Client: An arginine sits in a target loop, directly against my nanobody's CDR3. The target is the PBDC1 homolog from Candida.

Target sequence: MSEFIVGGQAIDPEKAENMEEIEMQFAVKAVHQAETYWSLLEKVPGSQLRLTKYDDDIFSKLLLDFPEFKEKSAAASINEDEMKSSQGKAKWRSFIESFSDIEEFNFGTLLRLKADQEYGQDTTMFAVRMQFYAIEIARNRYGLNDWIYESAKKNAEK

Starting nanobody: QVQLQESGGGLVQAGGSLRLSCAASGSGFRSMTMDWDRQAPGKQRELVATIDKYGSTDYADSVKGRFTISRDNAKNTVYLQMNSLKPEDTAVYYCNAILPLPGGYEADYWGQGTQVTVSS

Backbone model:
């Protein structure tokens, strides 16, 4: 498997530096999950999309554990260094484990660092599935992903 | 993109009947779960009736035996037949569609609602 296309960008999981922290066997699943999610954001406004049947619980817990996410700016631009810090890892680990009953809760996935950018090598980090759900639910509820649908609709009308 | 339009609301005397319709535009109706919800002034929205893609139905206890949800896949329309109406049934009735998507995701669509008023 040499390359994958996500949001019109090629991603080579064998060359992505962030993948050394995540087992390579999950990289293929993470890219496929990102491709599916991106294609859905192009077809349905993110503000109308449910990611899990537990979205309300996930969002409520996010705001409890990370009150900064009450402001949409925290969801719009993710500080990777803070998430990977010793303190950030401990807080996120606690969050993730509170959802251990959700299928694939701890799988690797791809997270865009900024909501206004497409997936790409410089715009994407590996994250745990529950981090992806928490942040993307917030982005969707705040309308931060709706531009993807509007862009795809505009292109289809050409 | 799915749009939902409710119709059939109005004023009716207690004991009367109304039939609500919800027409869906766009694709995917046959795969949707369709709900009717209602909201009275100052109260929380509540689920009234649901019908899945196979035609299996469920109802709130407060309407069982009086209301019937049905769907017509050829017309992309869901109906709510409301019989033996009570003043407590007065509310705005909303159509809701839930479309399953690949990867375990769902799209969630709502209509603008139709007013039902039951006079005593």
């Amino acid at each position: 498997m040499s390359e994958f296309i996500v949001g019109g960008q090629a991603i080579d999981p064998e060359k992505a530096e962030n993948m050394e922290e995540i087992e390579m066997q999950f990289a293929v699943k993470a890219v496929h999950q990102a491709e599916t999610y991106w294609s859905l954001l192009e077809k349905v406004p993110g503000s109308q999309l449910r990611l899990t049947k537990y979205d309300d619980d996930i969002f409520s817990k996010l705001l409890l554990d990370f009150p900064e996410f009450k402001e949409k700016s925290a969801a719009a631009s993710i500080n990777e260094d803070e998430m990977k810090s010793s303190q950030g890892k401990a807080k996120w680990r606690s969050f993730i484990e509170s959802f251990s009953d959700i299928e694939e809760f701890n799988f690797g996935t791809l997270l865009r660092l900024k909501a206004d950018q497409e997936y790409g090598q410089d715009t994407t980090m590996f994250a745990v599935r529950m981090q992806f759900y928490a942040i993307e639910i917030a982005r969707n509820r705040y309308g931060l992903n709706d531009w993807i649908y509007e862009s795809a609709k505009k292109n289809a009308e050409k | 993109q799915v749009q939902l339009q409710e119709s059939g609301g109005g004023l009716v005397q207690a004991g009367g009947s109304l039939r609500l319709s919800c027409a869906a535009s766009g694709s995917g109706f046959r795969s949707m779960t369709m709900d009717w919800d209602r909201q009275a002034p100052g109260k929380q929205r509540e689920l009234v009736a649901t019908i899945d893609k196979y035609g299996s139905t469920d109802y709130a206890d407060s309407v069982k035996g009086r209301f019937t949800i049905s769907r017509d896949n050829a017309k992309n329309t869901v109906y709510l037949q409301m019989n033996s109406l009570k003043p407590e049934d007065t509310a705005v009735y909303y159509c809701n569609a839930i479309l399953p998507l690949p990867g375990g995701y769902e799209a969630d669509y709502w209509g603008q609602g139709t007013q039902v008023t039951v006079s005593s």

How do the two meet?

Consultant: Every structure and outcome here is a model's prediction, and no binding has been measured. Numbering is sequential along each chain, with no antibody scheme. That arginine is target R50, which forms salt bridges with nanobody E106 and D108. Their backbones hydrogen-bond to target R50 and Q48, respectively. Nanobody Y105 lies against target Y37, L40 and L51 and hydrogen-bonds to Q33. Each step makes substitutions in the nanobody and is compared with the baseline, the best design so far.

Client: What happens with D35E in CDR1, plus E106G and D108E in CDR3?

Consultant: Computed binding goes up, and this becomes the baseline. D35 has no steady contact, whereas the longer E35 reaches target R50 for a salt bridge. G106 gives up its predecessor's salt bridge but keeps the backbone hydrogen bond, and E108 retains the contacts of D108. Nanobody Y109 loses touch with target Q48. The new bridge may help, but the credit is shared.

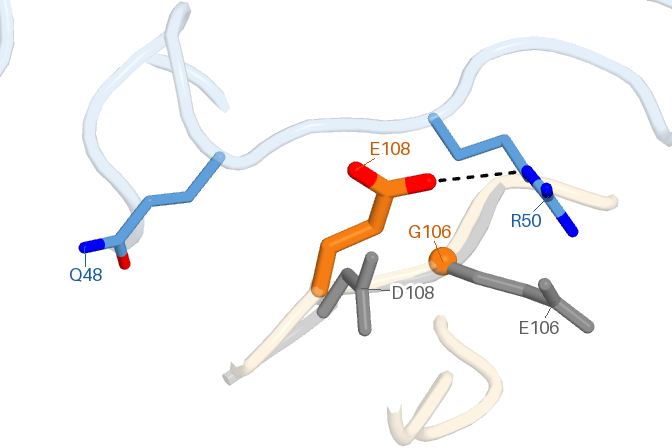
D108E and E106G near target Q48 and R50, with old side chains gray, new ones orange and target residues blue. Each close-up shows one of several predicted models, with close polar atoms joined by dashes; only those that persist from model to model count as bonds in the text.

Client: What about L101F, Y105H and G106V, all in CDR3?

Consultant: The variant ranks far lower, and the model cannot place it reliably. In the baseline, L101 and Y105 both cover target L40. Histidine is smaller and more polar than tyrosine and may suit that greasy patch poorly, though either other substitution could be responsible.

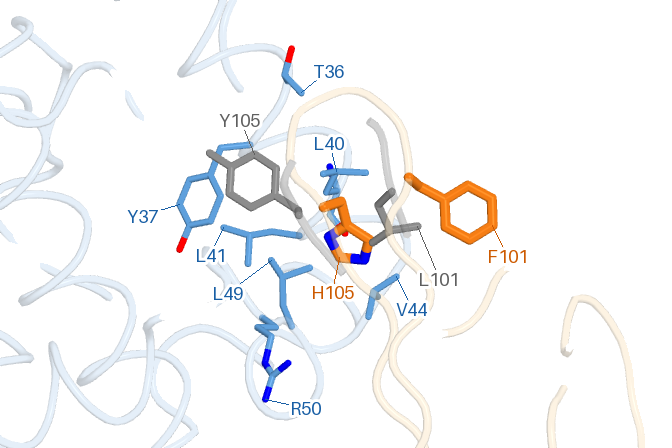
Y105H and L101F, overlaid on the baseline pose, near target Y37, L40 and R50.

Client: And G103V, A107V and E108Q in the same loop?

Consultant: That set outperforms the baseline in silico and replaces it. V107 rests on target V44, as alanine does, with more hydrophobic surface. Q108 loses the salt bridge to target R50 but stays against it and adds a hydrogen bond with Q48. V103 has no steady contact, where glycine grazes target T36. Framework D37 also comes near the like-charged target D56. No single substitution can claim the gain.

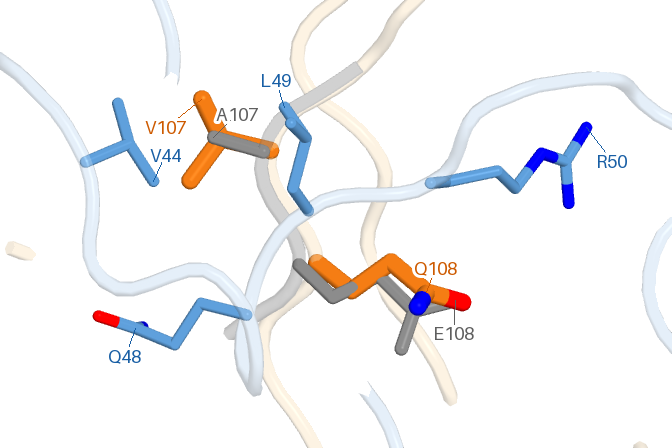
E108Q and A107V beside target V44, Q48 and R50.

Client: What does Q108E do alone?

Consultant: Computed binding drops sharply, with no dependable pose to inspect. Glutamine's amide can donate a hydrogen bond, which glutamate cannot, and that may matter beside target Q48. Yet E108 sits comfortably in the previous baseline, so the preference seems to depend on the surrounding loop.

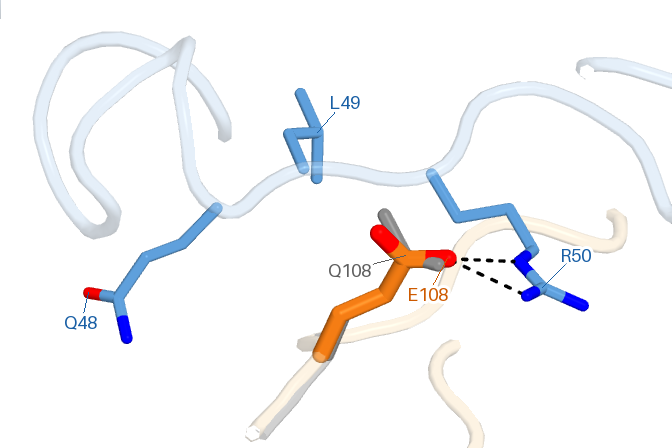
Q108E beside target Q48, L49 and R50.

Client: Suppose the step is E35Y, with I98Y and Q108I in CDR3?

Consultant: By the model, it is much less likely to bind, and its placement is uncertain. All three original residues touch target R50. The substitutions remove the acidic partner, add bulk at 98 and strip the amide from 108, any of which could unsettle the fit around the arginine.

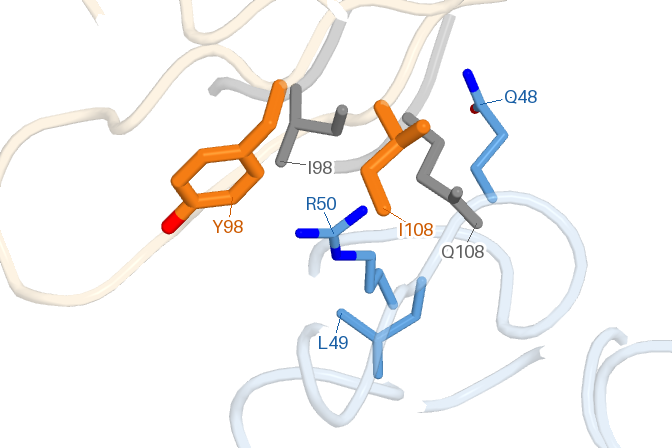
Q108I and I98Y, overlaid on the baseline pose, near target Q48, L49 and R50.

Client: How does E35Y fare with G106W and V107M?

Consultant: It underperforms badly in silico, and no trustworthy complex emerges. Tyrosine cannot replace the salt bridge to target R50, tryptophan adds a large ring where the backbone meets that arginine, and methionine lengthens the side chain facing target V44. Their effects cannot be separated.

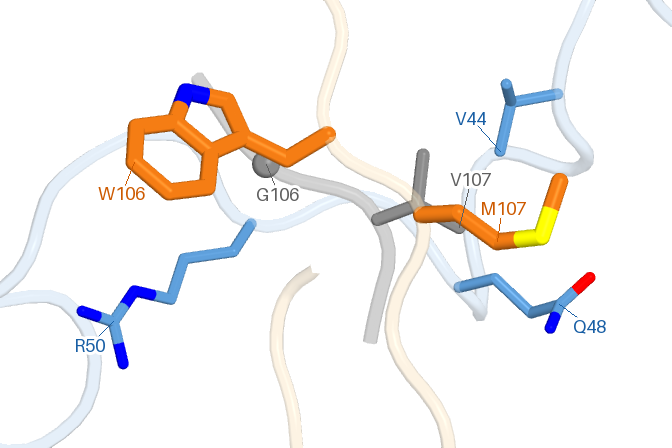
G106W and V107M, overlaid on the baseline pose, near target V44, Q48 and R50.

Client: What comes of V103E in CDR3?

Consultant: The design ranks higher, so E103 is carried forward. Valine has no steady partner, while glutamate just brushes target T36. A charged side chain may suit this lightly engaged position better than a hydrophobic one, but so faint a contact explains little.

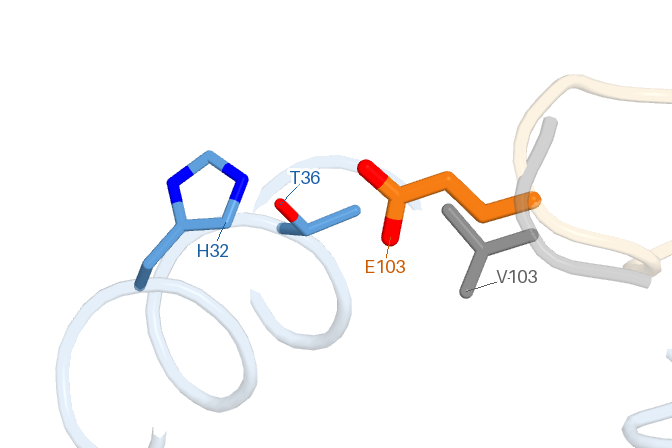
V103E near target H32 and T36.

Client: And I98Q, Y105F and G106A together?

Consultant: Computed binding falls steeply, although the substituted positions keep their contacts. Q98 still touches target R50, A106 keeps the backbone bond to it, and F105 covers target Y37, L40 and L51. Nanobody L101 and E103 settle against target L40 and T36, while framework Q44 leaves target L63. These changes do not readily explain so large a loss.

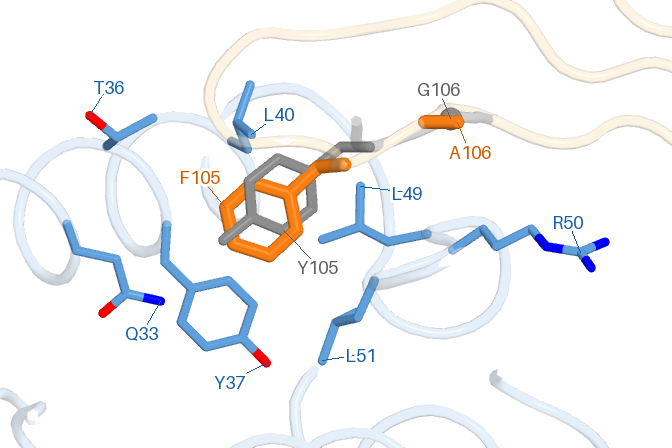
Y105F and G106A near target Y37, L40, R50 and L51.

Client: What does G104V do in CDR3?

Consultant: It ranks about level, and the baseline stays. Glycine only skims target R50, L51 and T52, whereas valine nestles against L40 and L51. However, nanobody Y105 gives up those leucines and moves against target R50, which nanobody I98 leaves. E103 also gains contact with target T36. The loop appears to trade contacts without net benefit.

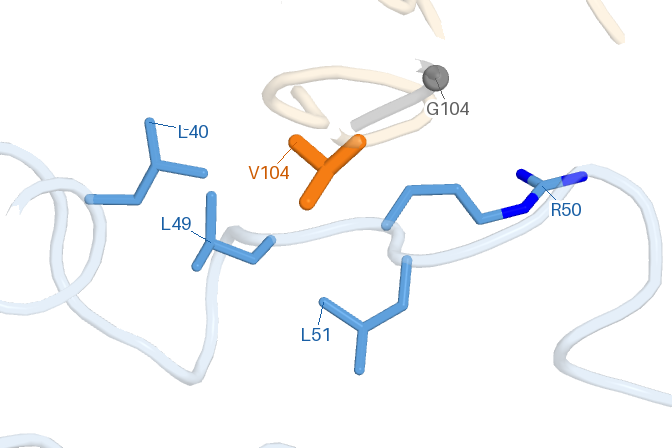
G104V near target L40, R50 and L51.

Client: How about V107K?

Consultant: The model makes this one more likely to bind, and it becomes the baseline. Lysine still leans on target V44, plausibly through its hydrocarbon stem. Elsewhere, nanobody L101 engages target L40, E103 rests on target T36, and Y105 hydrogen-bonds to target Q33. With no new salt bridge, the gain may come from a better-seated loop.

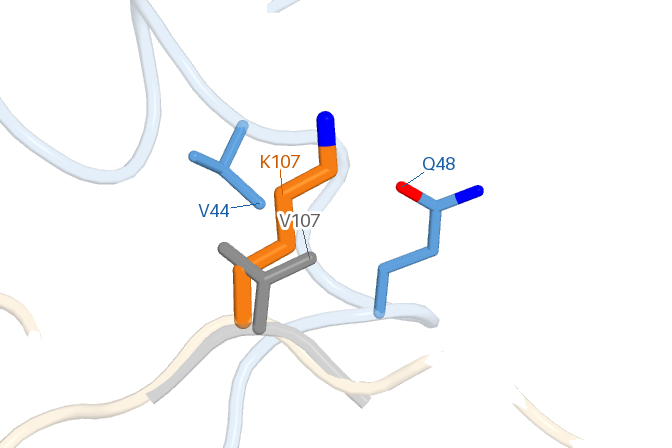
V107K beside target V44 and Q48.

Client: What if E35D, G106E and Q108D restore the starting residues there?

Consultant: That ranks far below the baseline, with no convincing pose. The shorter D35 may not reach target R50, and the other substitutions put acids where G106 and Q108 bond to the target loop. The starting design accommodates all three, so context evidently matters, and adding negative charge near an arginine is no guarantee of a gain.

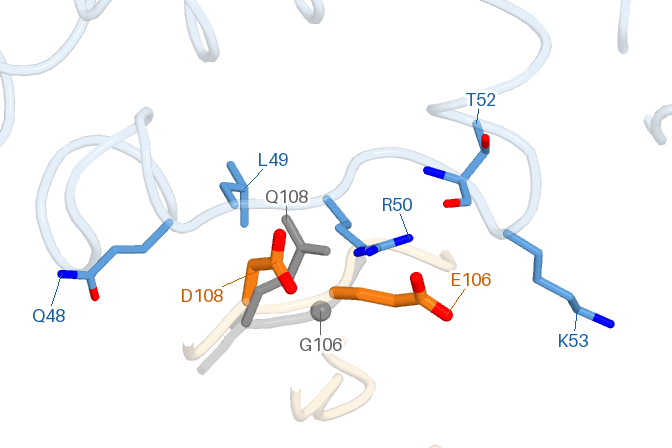
G106E and Q108D near target Q48, R50 and K53.

Client: And L101F with Y105I and G106A?

Consultant: Computed binding goes down heavily, and the model settles on no clear arrangement. Isoleucine has neither tyrosine's ring for target Y37, L40 and L51 nor its hydroxyl for Q33. Added bulk at 101 or 106 could also contribute.

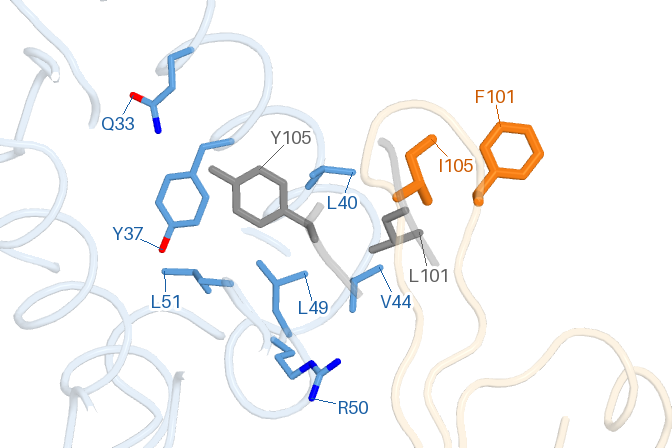
Y105I and L101F, overlaid on the baseline pose, near target Q33, Y37, L40 and L51.

Client: What does G106I do by itself?

Consultant: It underperforms by a wide margin in silico and lacks a reliable pose. Glycine contributes a backbone hydrogen bond to target R50. Since glutamate also makes that bond in the starting design, a side chain is not forbidden, but a branched hydrophobic one may crowd or distort the pairing.

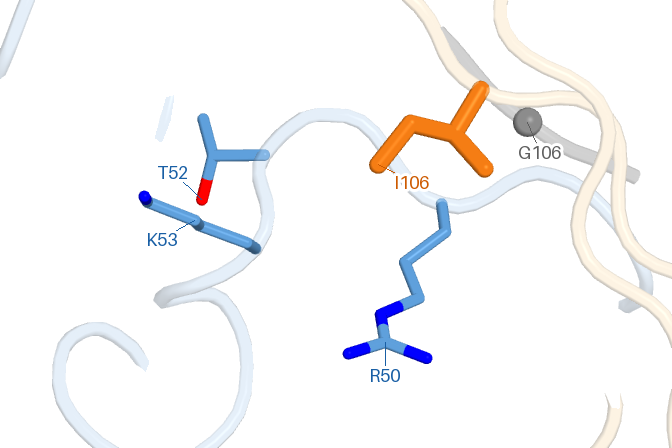
G106I near target R50, T52 and K53.

Client: And Y105L alone?

Consultant: The variant is far less likely to bind, by the model. Leucine still touches target Y37, L40 and L51, but the hydrogen bond to Q33 disappears and the pose shifts. Hydrophobicity alone seems insufficient, so tyrosine's flat ring, its hydroxyl or both probably matter.

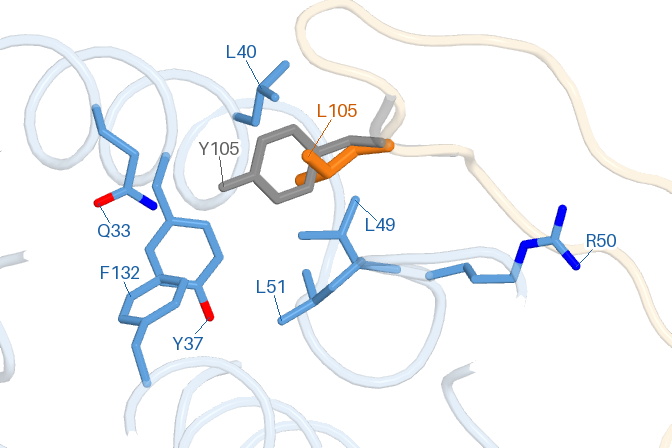
Y105L among target Q33, Y37, L40 and L51.

Client: What is the effect of G104N?

Consultant: It ranks lower. Asparagine, like glycine, makes only glancing contact with target L51, so the contacts give no explanation. Valine's tolerance here in an earlier baseline argues against size alone; a polar amide without a partner may be the cost.

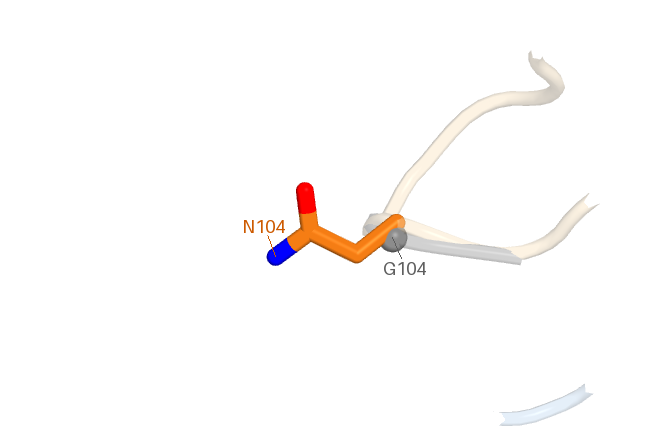
G104N, with no target residue close enough to be drawn.

Client: What about E35D, Y105F and Q108G?

Consultant: Computed binding is greatly reduced, and the pose is unresolved. The step shortens the acid that reaches target R50, removes the hydroxyl that meets target Q33, and deletes the side chain at 108 that lies along the arginine. Any of these losses could contribute.

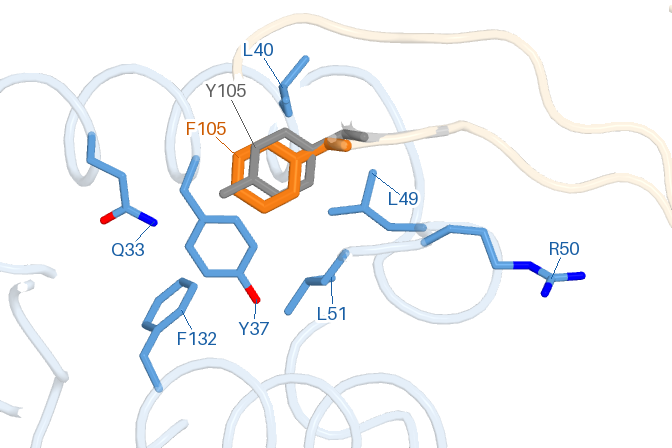
Y105F near target Q33, Y37, L40 and L51.

Client: And G106Y?

Consultant: It ranks much lower, again without a credible placement. As with isoleucine, a bulky side chain seems hard to accommodate where the nanobody backbone bonds to target R50. Glycine stays.

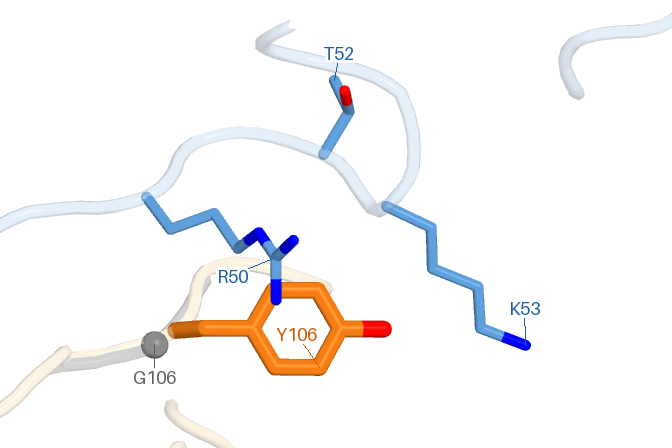
G106Y near target R50, T52 and K53.

Client: Which design is best overall?

Consultant: The baseline established by V107K, which ranks far above the start and has a confidently predicted interface. It carries D35E, G103E, E106G, A107K and D108Q.

Final nanobody: QVQLQESGGGLVQAGGSLRLSCAASGSGFRSMTMEWDRQAPGKQRELVATIDKYGSTDYADSVKGRFTISRDNAKNTVYLQMNSLKPEDTAVYYCNAILPLPEGYGKQYWGQGTQVTVSS

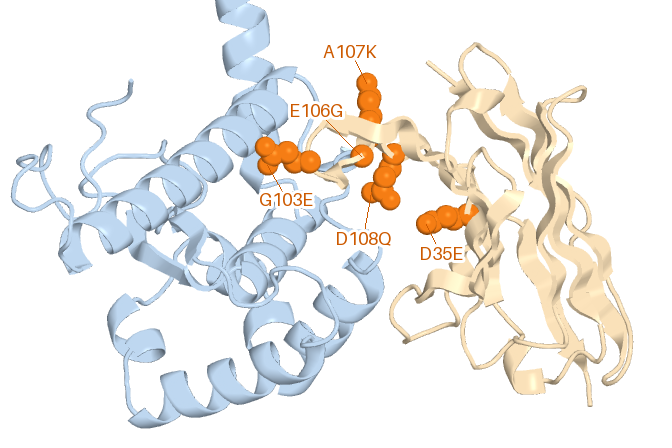
The whole final complex, with the target pale blue, the nanobody pale orange and side chains that differ from the start as orange spheres.

Client: So what does this target want from a binder?

Consultant: The predictions favor surrounding target R50 with a glutamate at 35 for the salt bridge, I98 and a neutral Q108 alongside, and glycine at 106. The backbones at 106 and 108 pair with target R50 and Q48. They also favor tyrosine at 105, covering target Y37, L40 and L51 and bonding to Q33, with L101 also on L40. Lysine at 107 suits target V44, and glutamate at 103 suits the edge by T36. The preferences at 35, 98 and 101 are less certain, since those positions change only in combinations.

The framework contributes too: Q44 lies against target F59 and L63, while R45 and L47 engage target D56 through a salt bridge and a backbone hydrogen bond. The like-charge pairings of nanobody D37 with target D56, and nanobody R45 with target R141, remain untested.

In this loop, the predictions argue against bulky residues at 106, an acid at 108, asparagine at 104 and replacing the tyrosine at 105.